The target is bacterial D-aminoacyl-tRNA deacylase: MKALLQRVSKASVSVEEKTVGQIGPGLVILIGSESEDTEEDSQYLADKIIGLRIFSDPEGKFNLSVQDISGEILVVSQFTLLANTRKGRRPSFTSAASPELAESLIEKFIESVRTNGLKVETGQFQQHMLVEIHNDGPVTIPLDSKDRHSPRKHSASK

The starting design is a 66-residue minibinder: GEERLNNMFYVLALFLQSFEEEYPNGIITLDLRDGENPDIYAEYDGEKFTTEDIIAIAREYYRRNQ

Folding the sequences together gives this model.
């Protein structure tokens, strides 16, 4: 399961020109579910995101989590890892979760975040959405739940 | 190597990383209304970027940081 986090001053999602979710300061989370994903992947990402210290304290240091600032979360569930670039290709879904699995895993993720006392707004699953993201920073964090199995401290590919 | 650049998740991440120091506080619009052809638009400091611009910038950033 992959997530892309954006630290925001505000964000919204609309369907058919109607706002169906909006947040103030907090995070936008773009989630893509894969066919081999389980509830453990959802739980791992939820726990990691809640604890991630990417908000500035009064001294400008990244010492605060989204929970520490009482931040709000917007989850967008249609961002897939297998979506190709626009040019010359259709999106490939060969490793993507089925719609039923993807919906179940996103619901698990949202429940896990809400259980920690955070406000979570969401789009409508499998709807045609327009998402507006007002970056604060920007601070962009890609996460992969497969990293919970990886040996730590391997150098990134150069 | 460049196969990652066929993934919109990775392209968006690279684009945003290329702007972190020079263009704070941008606006990203994700147009998911066409399920087969998602579009990404960005606005930074009054400059507008299409999906094609975002892809090109991400590819250049990747190439320079190999």
């Amino acid at each position: 399961m992959k997530a892309l986090l954006q630290r925001v001053s505000k964000a919204s999602v609309s369907v058919e020109e109607k706002t169906v979710g909006q947040i103030g300061p907090g995070l936008v989370i773009l989630i893509g579910s894969e066919s081999e994903d389980t509830e453990e992947d959802s739980q791992y990402l939820a726990d990691k995101i809640i604890g991630l210290r990417i908000f500035s304290d009064p001294e400008g240091k990244f010492n605060l989590s989204v929970q520490d600032i009482s931040g709000e979360i917007l989850v967008v569930s249609q961002f897939t890892l297998l979506a190709n670039t626009r040019k010359g290709r259709r999106p490939s879904f060969t490793s993507a979760a089925s719609p039923e699995l993807a919906e179940s895993l996103i619901e698990k993720f949202i429940e896990s975040v809400r259980t920690n006392g955070l406000k979570v707004e969401t789009g409508q699953f499998q709807q045609h959405m327009l998402v507006e993201i007002h970056n604060d920073g920007p601070v962009t964090i890609p996460l992969d739940s497969k990293d919970r199995h990886s040996p730590r401290k391997h150098s990134a590919s150069k | 190597g460049e196969e990652r650049l066929n993934n919109m998740f990775y392209v968006l991440a690279l684009f945003l990383q290329s702007f972190e120091e020079e263009y704070p506080n941008g606006i990203i619009t994700l147009d998911l209304r066409d399920g087969e052809n998602p579009d990404i638009y960005a606005e930074y400091d009054g400059e507008k970027f299409t999906t094609e611009d975002i892809i090109a910038i991400a590819r250049e950033y990747y190439r320079r940081n190999q």

The site has two parts. The binder's first strand pairs with the target backbone from Met129 to Asn135, and its second helix covers a largely nonpolar patch around target Leu4, Phe79 and Pro142. All binding calls are computed from predicted structures, and nothing is measured. Residues belong to the binder unless marked as the target's.

Step 1 puts tryptophan in place of Thr51, a third-helix residue with no lasting target contact. Predicted association is on par with the starting design. The indole finds no steady partner either, and the start remains the current lead.

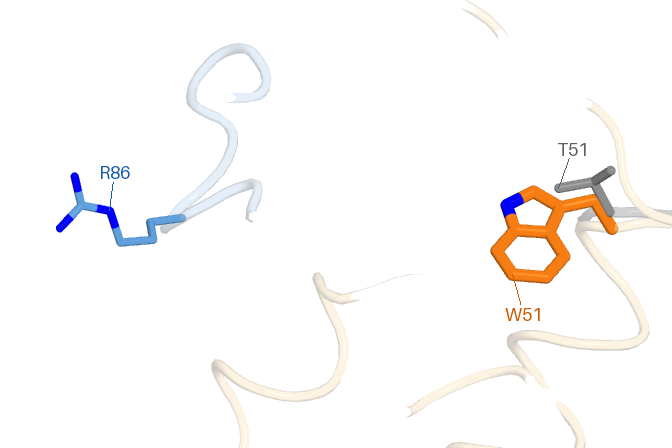
Tryptophan in place of Thr51 near target Arg86, with the old side chain gray, the new one orange and target residues blue. Throughout, dashed lines are the polar contacts of just the one model drawn; a bond that most other predictions lack is treated as absent in the text.

Step 2 tries aspartate in place of Phe9, which reaches from the second helix to target Lys2, Ala3, Leu4, Phe79, Leu81 and Pro142. This probably impairs binding, as modelled. The binder shifts, and Asp9 only grazes target Leu82. A short, charged side chain seems unable to cover this patch.

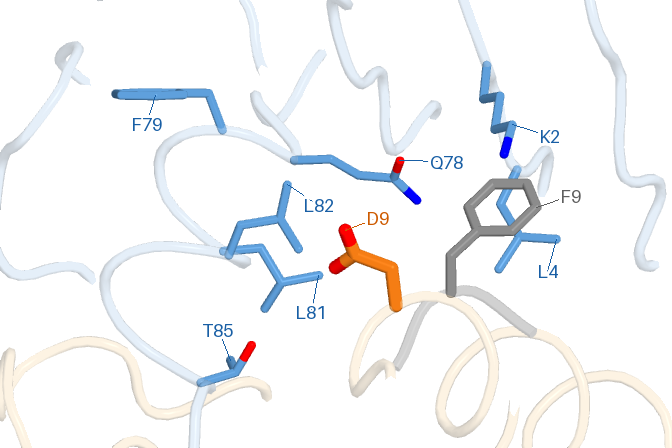
Aspartate in place of Phe9, with target Lys2, Leu4, Phe79, Leu81 and Leu82.

Step 3 looks at aspartate in place of Glu20, methionine in place of Glu36 and glutamine in place of Tyr44. Glu20, on the second helix, rests against target Pro138; the other two have no steady contact. Predicted call: enhances binding. Asp20 adds hydrogen bonds to target Gln6, Thr140 and the Val139 backbone, while loop residue Met36 meets target Pro91 and Phe93. The shorter acid may fit this polar spot better, though no substitution is isolated. All three enter the current lead.

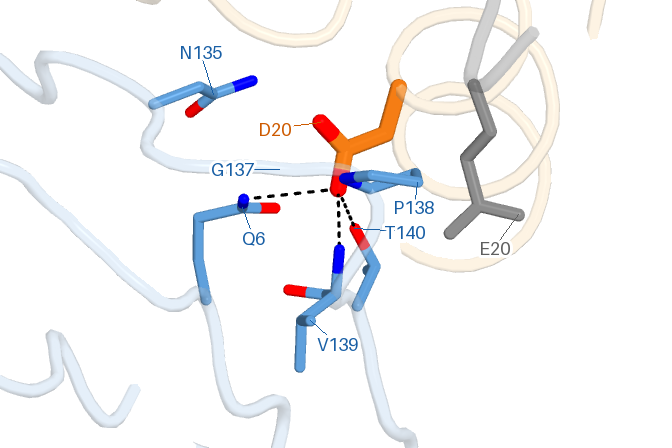
Aspartate in place of Glu20, with target Gln6, Pro138, Val139 and Thr140.

Step 4 puts valine in place of Ile27, a first-strand residue lying against target His134. Computed effect on binding: a probable wash. Valine keeps the contact and the strand-friendly branching, so the extra carbon looks dispensable. Ile27 stays.

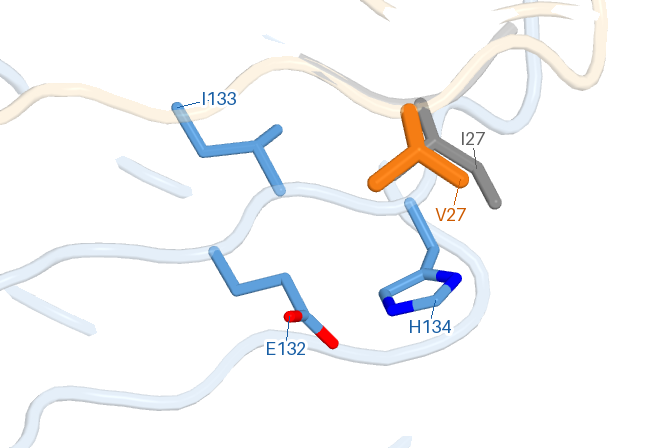
Valine in place of Ile27, with target Glu132, Ile133 and His134.

Step 5 tries tryptophan in place of Phe19, which brushes target Asn135 from the second helix. Modelled association is level with the current lead. The larger ring remains just as peripheral, and Met36 loses target Phe93. Phe19 stays.

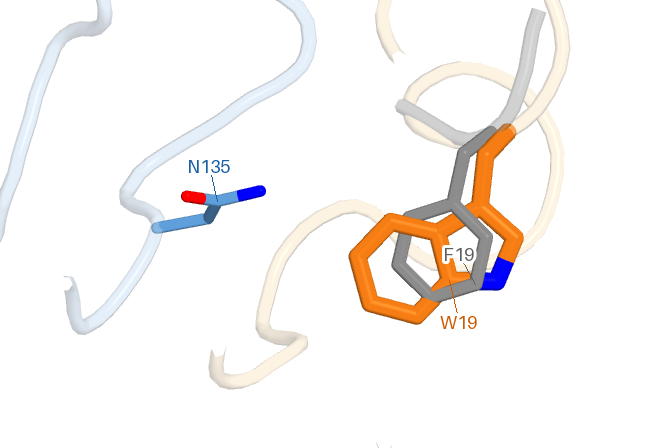
Tryptophan in place of Phe19, with target Asn135.

Step 6 puts glutamate in place of Gln17, a second-helix residue resting on target Thr140. This probably makes no difference to predicted binding. Glu17 only skims that threonine, and Met8 loses a backbone hydrogen bond to target Ala83. Gln17 stays.

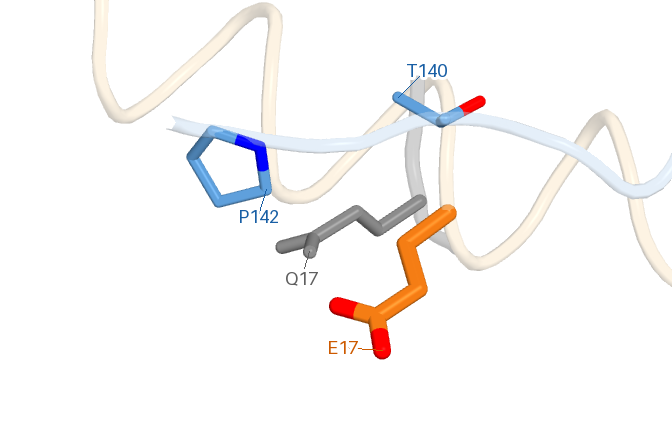
Glutamate in place of Gln17, with target Thr140 and Pro142.

Step 7 looks at tryptophan in place of Phe9, which now touches target Lys2, Ala3 and Leu4 and shares a backbone hydrogen bond with target Leu81. Predicted call: binding is essentially unchanged. Trp9 also reaches target Leu30, but Leu12 comes off target Leu4, so gains and losses may cancel. Phe9 stays.

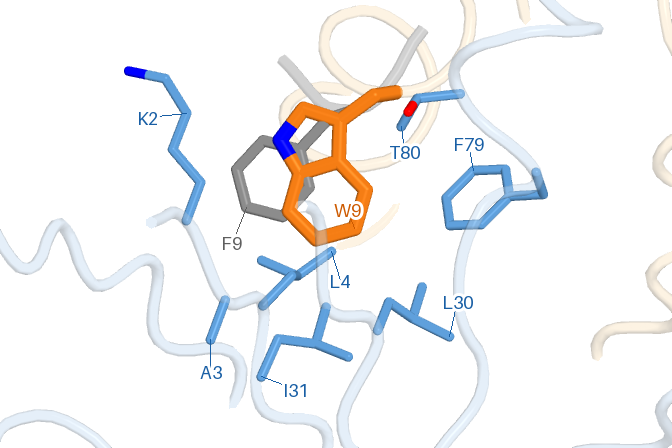
Tryptophan in place of Phe9, with target Lys2, Ala3, Leu4 and Leu30.

Step 8 changes the first strand, with valine in place of Ile27, threonine in place of Ile28 and tryptophan in place of Leu30. Ile27 touches target His134, Ile28 pairs with target Ile133, and Leu30 nestles among target Leu30, Val131 and Ile133. Expected effect on binding: a large impairment. The binder can no longer be placed reliably. Since Val27 alone is tolerated, crowding by tryptophan or lost nonpolar surface at position 28 is the likelier cause.

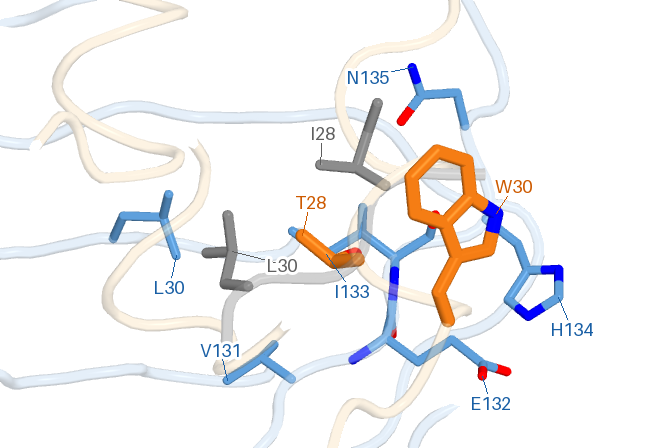
Tryptophan in place of Leu30 and threonine in place of Ile28, overlaid on the earlier pose with target Leu30, Val131 and Ile133.

Step 9 combines phenylalanine in place of Glu21, threonine in place of Gly26 and asparagine in place of Leu30. Glu21 grazes target Pro138, loop residue Gly26 pairs with the target Asn135 backbone, and Leu30 occupies its nonpolar niche. Predicted association is strongly disfavored relative to the current lead. The binder moves: Thr26 pairs with target Ile133, Asn30 bonds to target Gln78, and Asp20 loses target Gln6. Disturbed strand pairing is a plausible reason, with the blame unassigned.

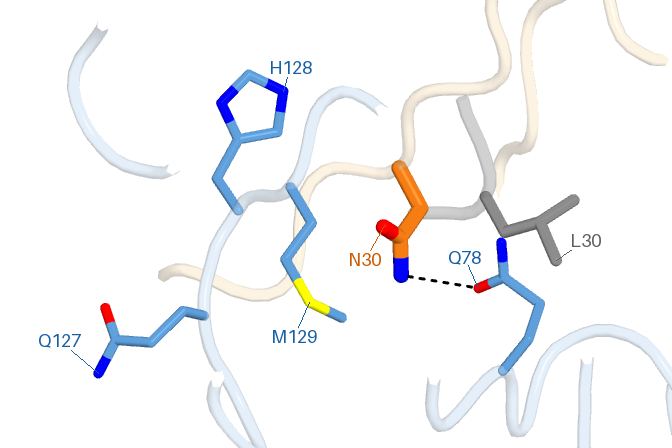
Asparagine in place of Leu30, with target Gln78, His128 and Met129 and the old binder overlaid on the new pose.

Step 10 puts isoleucine in place of Leu30, in the same niche. This probably leaves modelled binding as it is. Ile30 touches less of the target but keeps target Leu30 and the backbone bond to target Val131, which apparently suffices. Leucine stays.

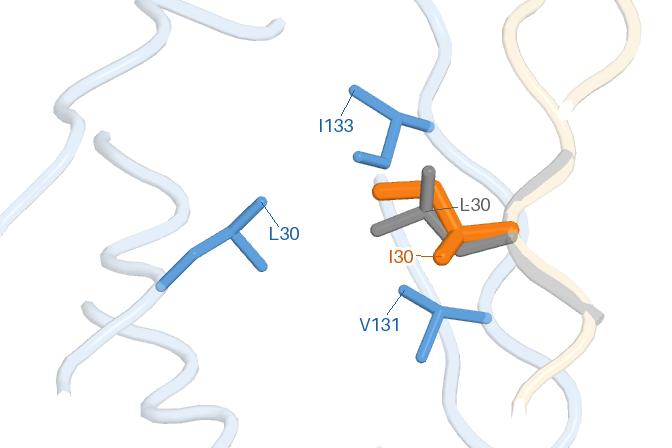
Isoleucine in place of Leu30, with target Leu30, Val131 and Ile133.

Step 11 looks at methionine in place of Gln17, against target Thr140. Predicted call: no real change in binding. Methionine also reaches target Pro142, yet extra nonpolar contact seems to count for little here, and it is not kept.

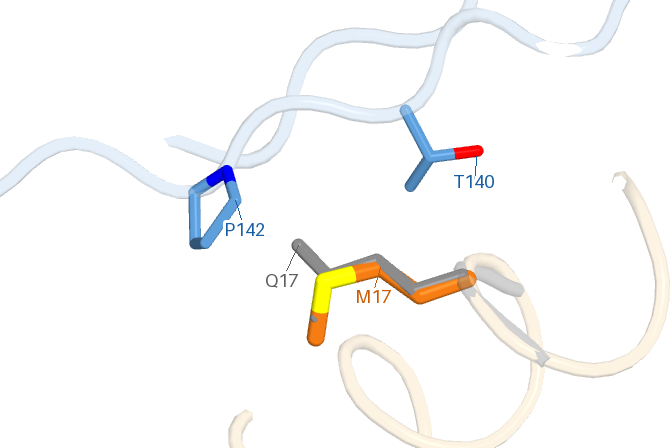
Methionine in place of Gln17, with target Thr140 and Pro142.

Step 12 tries aspartate in place of Arg33, a loop residue that leans on target His128 and bonds through its backbone to target His128 and Met129. Computed effect on binding: a probable improvement. Asp33 still touches the histidine, and Asp31 now hydrogen-bonds to it, although some backbone bonds are lost. A more acidic loop may suit that histidine. Asp33 joins the current lead.

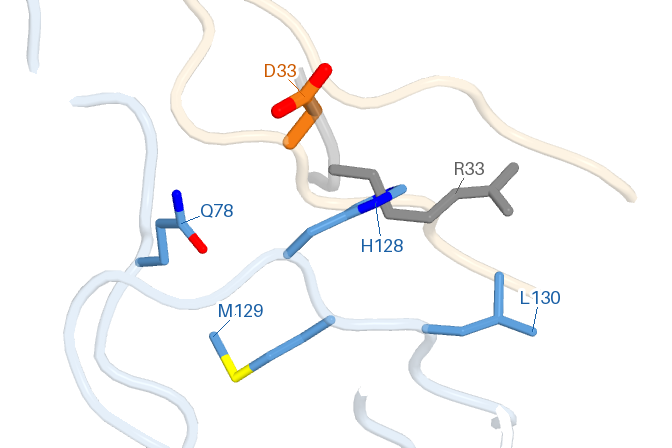
Aspartate in place of Arg33, with target Gln78, His128 and Met129.

Step 13 brings glutamate in place of Phe9, phenylalanine in place of Glu21 and asparagine in place of Tyr23. Phe9 covers the target Leu4 patch, while the others graze target Pro138 and Asn135, respectively. Predicted association is on par with the current lead. Glu9 touches target Lys2, Leu81 and Pro142 and bonds to the backbone of target Ala3 and Leu143. Phe21 settles on target Pro138, and the Asn23 backbone bonds to target Asn135. Glutamate may reach partners that aspartate cannot, or the other substitutions may compensate. None is kept.

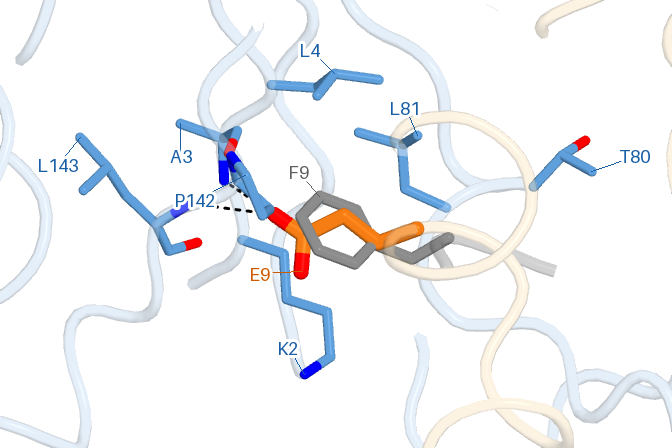
Glutamate in place of Phe9, with target Lys2, Ala3, Leu81, Pro142 and Leu143.

Step 14 alters the second helix, with serine in place of Met8, leucine in place of Phe9 and phenylalanine in place of Leu12. Met8 currently has no steady contact; Phe9 and Leu12 both touch target Leu4 and Phe79. The set is predicted to impair binding. The pose changes, taking Leu9 to target Thr80, Pro91 and Phe93 and leaving Ser8 and Phe12 without steady partners. The swapped shapes may fit the patch poorly.

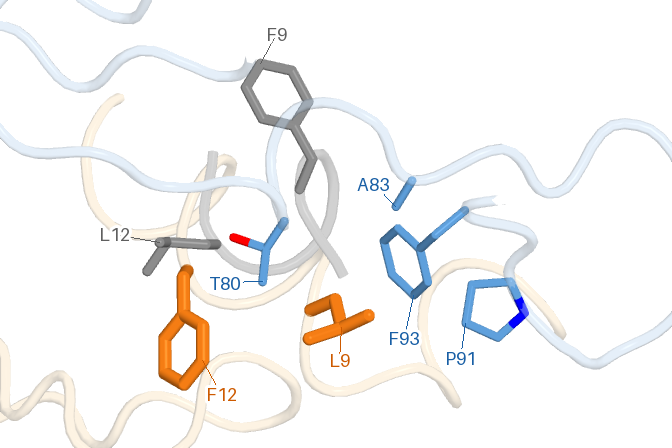
Leucine in place of Phe9 and phenylalanine in place of Leu12, with target Thr80, Pro91 and Phe93 and the old binder overlaid on the new pose.

Step 15 looks at methionine in place of Leu30, which touches target Leu30 and Ile133 and pairs with target Val131. Predicted call: reduces binding. Methionine keeps all of these, so its contacts do not explain the result. Holding a more flexible chain still might carry a cost.

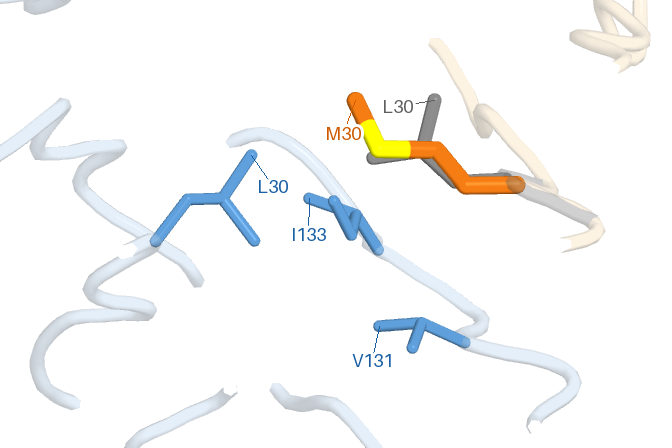
Methionine in place of Leu30, with target Leu30, Val131 and Ile133.

Step 16 combines glutamine in place of Met8 with alanine in place of both Asp20 and Leu32. Met8 lacks a steady partner, Asp20 bonds to target Gln6, Asn135, Val139 and Thr140, and strand residue Leu32 lies against target Met129 and Val131. Expected effect on binding: a probable impairment. Gln8 merely brushes target Thr80, Ala20 loses the hydrogen bonds, and Ala32 keeps only its backbone pairing. Either truncation could be responsible.

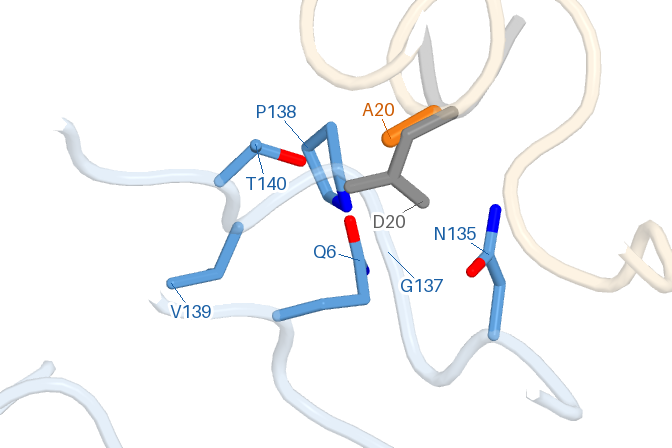
Alanine in place of Asp20, with target Gln6, Asn135, Val139 and Thr140.

Step 17 again puts glutamate in place of Gln17, which now also bonds to the target Thr140 backbone. Modelled association is about equal to that of the current lead. Glu17 keeps the contact without the hydrogen bond, suggesting that bond matters little. Gln17 stays.

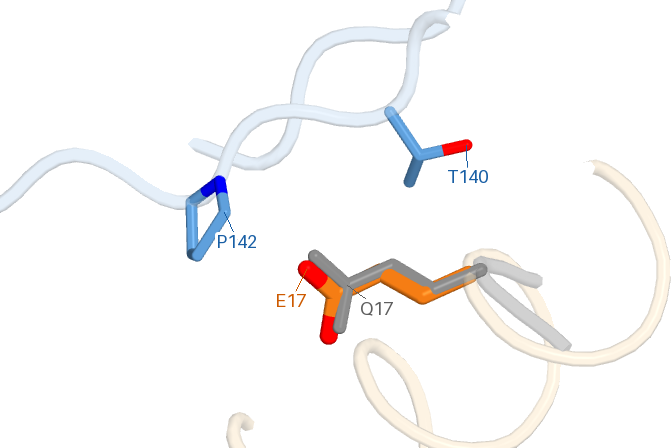
Glutamate in place of Gln17, beside target Thr140 and Pro142.

Step 18 puts tyrosine in place of Gln44, restoring the starting residue at a second-strand position with no steady target contact. This probably improves binding, as computed. Tyr44 has no steady contact either, though Leu5 and Asn6 gain hydrogen bonds to target Thr85 and some packing is lost elsewhere. The effect looks indirect, perhaps through support of the binder's fold. Tyr44 is kept.

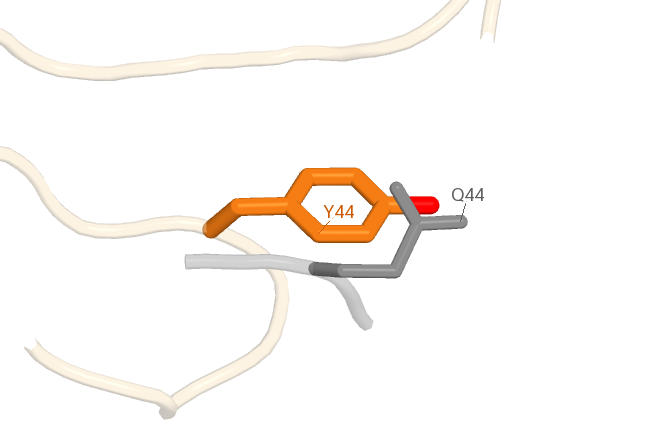
Tyrosine in place of Gln44, with the old binder overlaid on the new pose and no target residue near enough to draw.

The step 18 design is the best overall, differing from the start by Asp20, Asp33 and Met36. Its interface is modelled with confidence, and its predicted binding is far better than the start's.

Final sequence: GEERLNNMFYVLALFLQSFDEEYPNGIITLDLDDGMNPDIYAEYDGEKFTTEDIIAIAREYYRRNQ

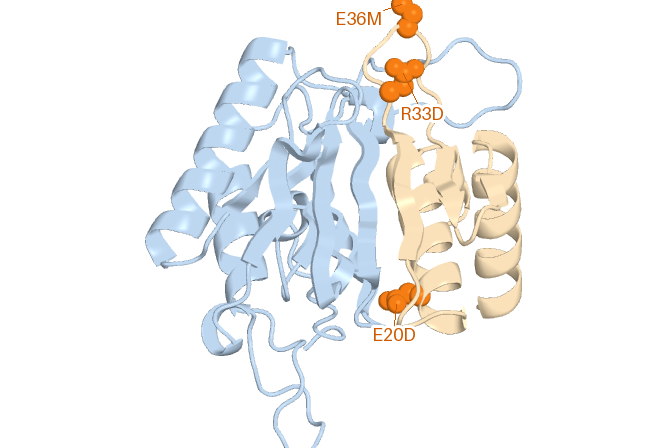
The final complex, with the target pale blue, the binder pale orange and side chains that differ from the start as orange spheres.

The predictions favor a binder whose backbone at positions 26, 28, 30 and 32 pairs with target Asn135, Ile133, Val131 and Met129. Position 30 does best with a branched nonpolar side chain, leucine or isoleucine. Methionine fares worse there, and combinations containing tryptophan or asparagine far worse. On the helix, they favor an aromatic residue at 9 over the target Leu4 patch, with leucine at 12. Glutamate at 9 is tolerated in one combination, whereas aspartate there, or the set that swaps residues 9 and 12, is best avoided.

Around these nonpolar anchors, the predictions favor aspartate at 33, in the loop by target His128, and at 20, facing target Gln6 and Thr140. The evidence for 20 comes only from combined substitutions, including one that argues against trimming 20 and 32 to alanine. Tyrosine is preferred to glutamine at 44, away from the interface, while the substitutions tried alone at 17, 19, 27 and 51 offer no predicted gain.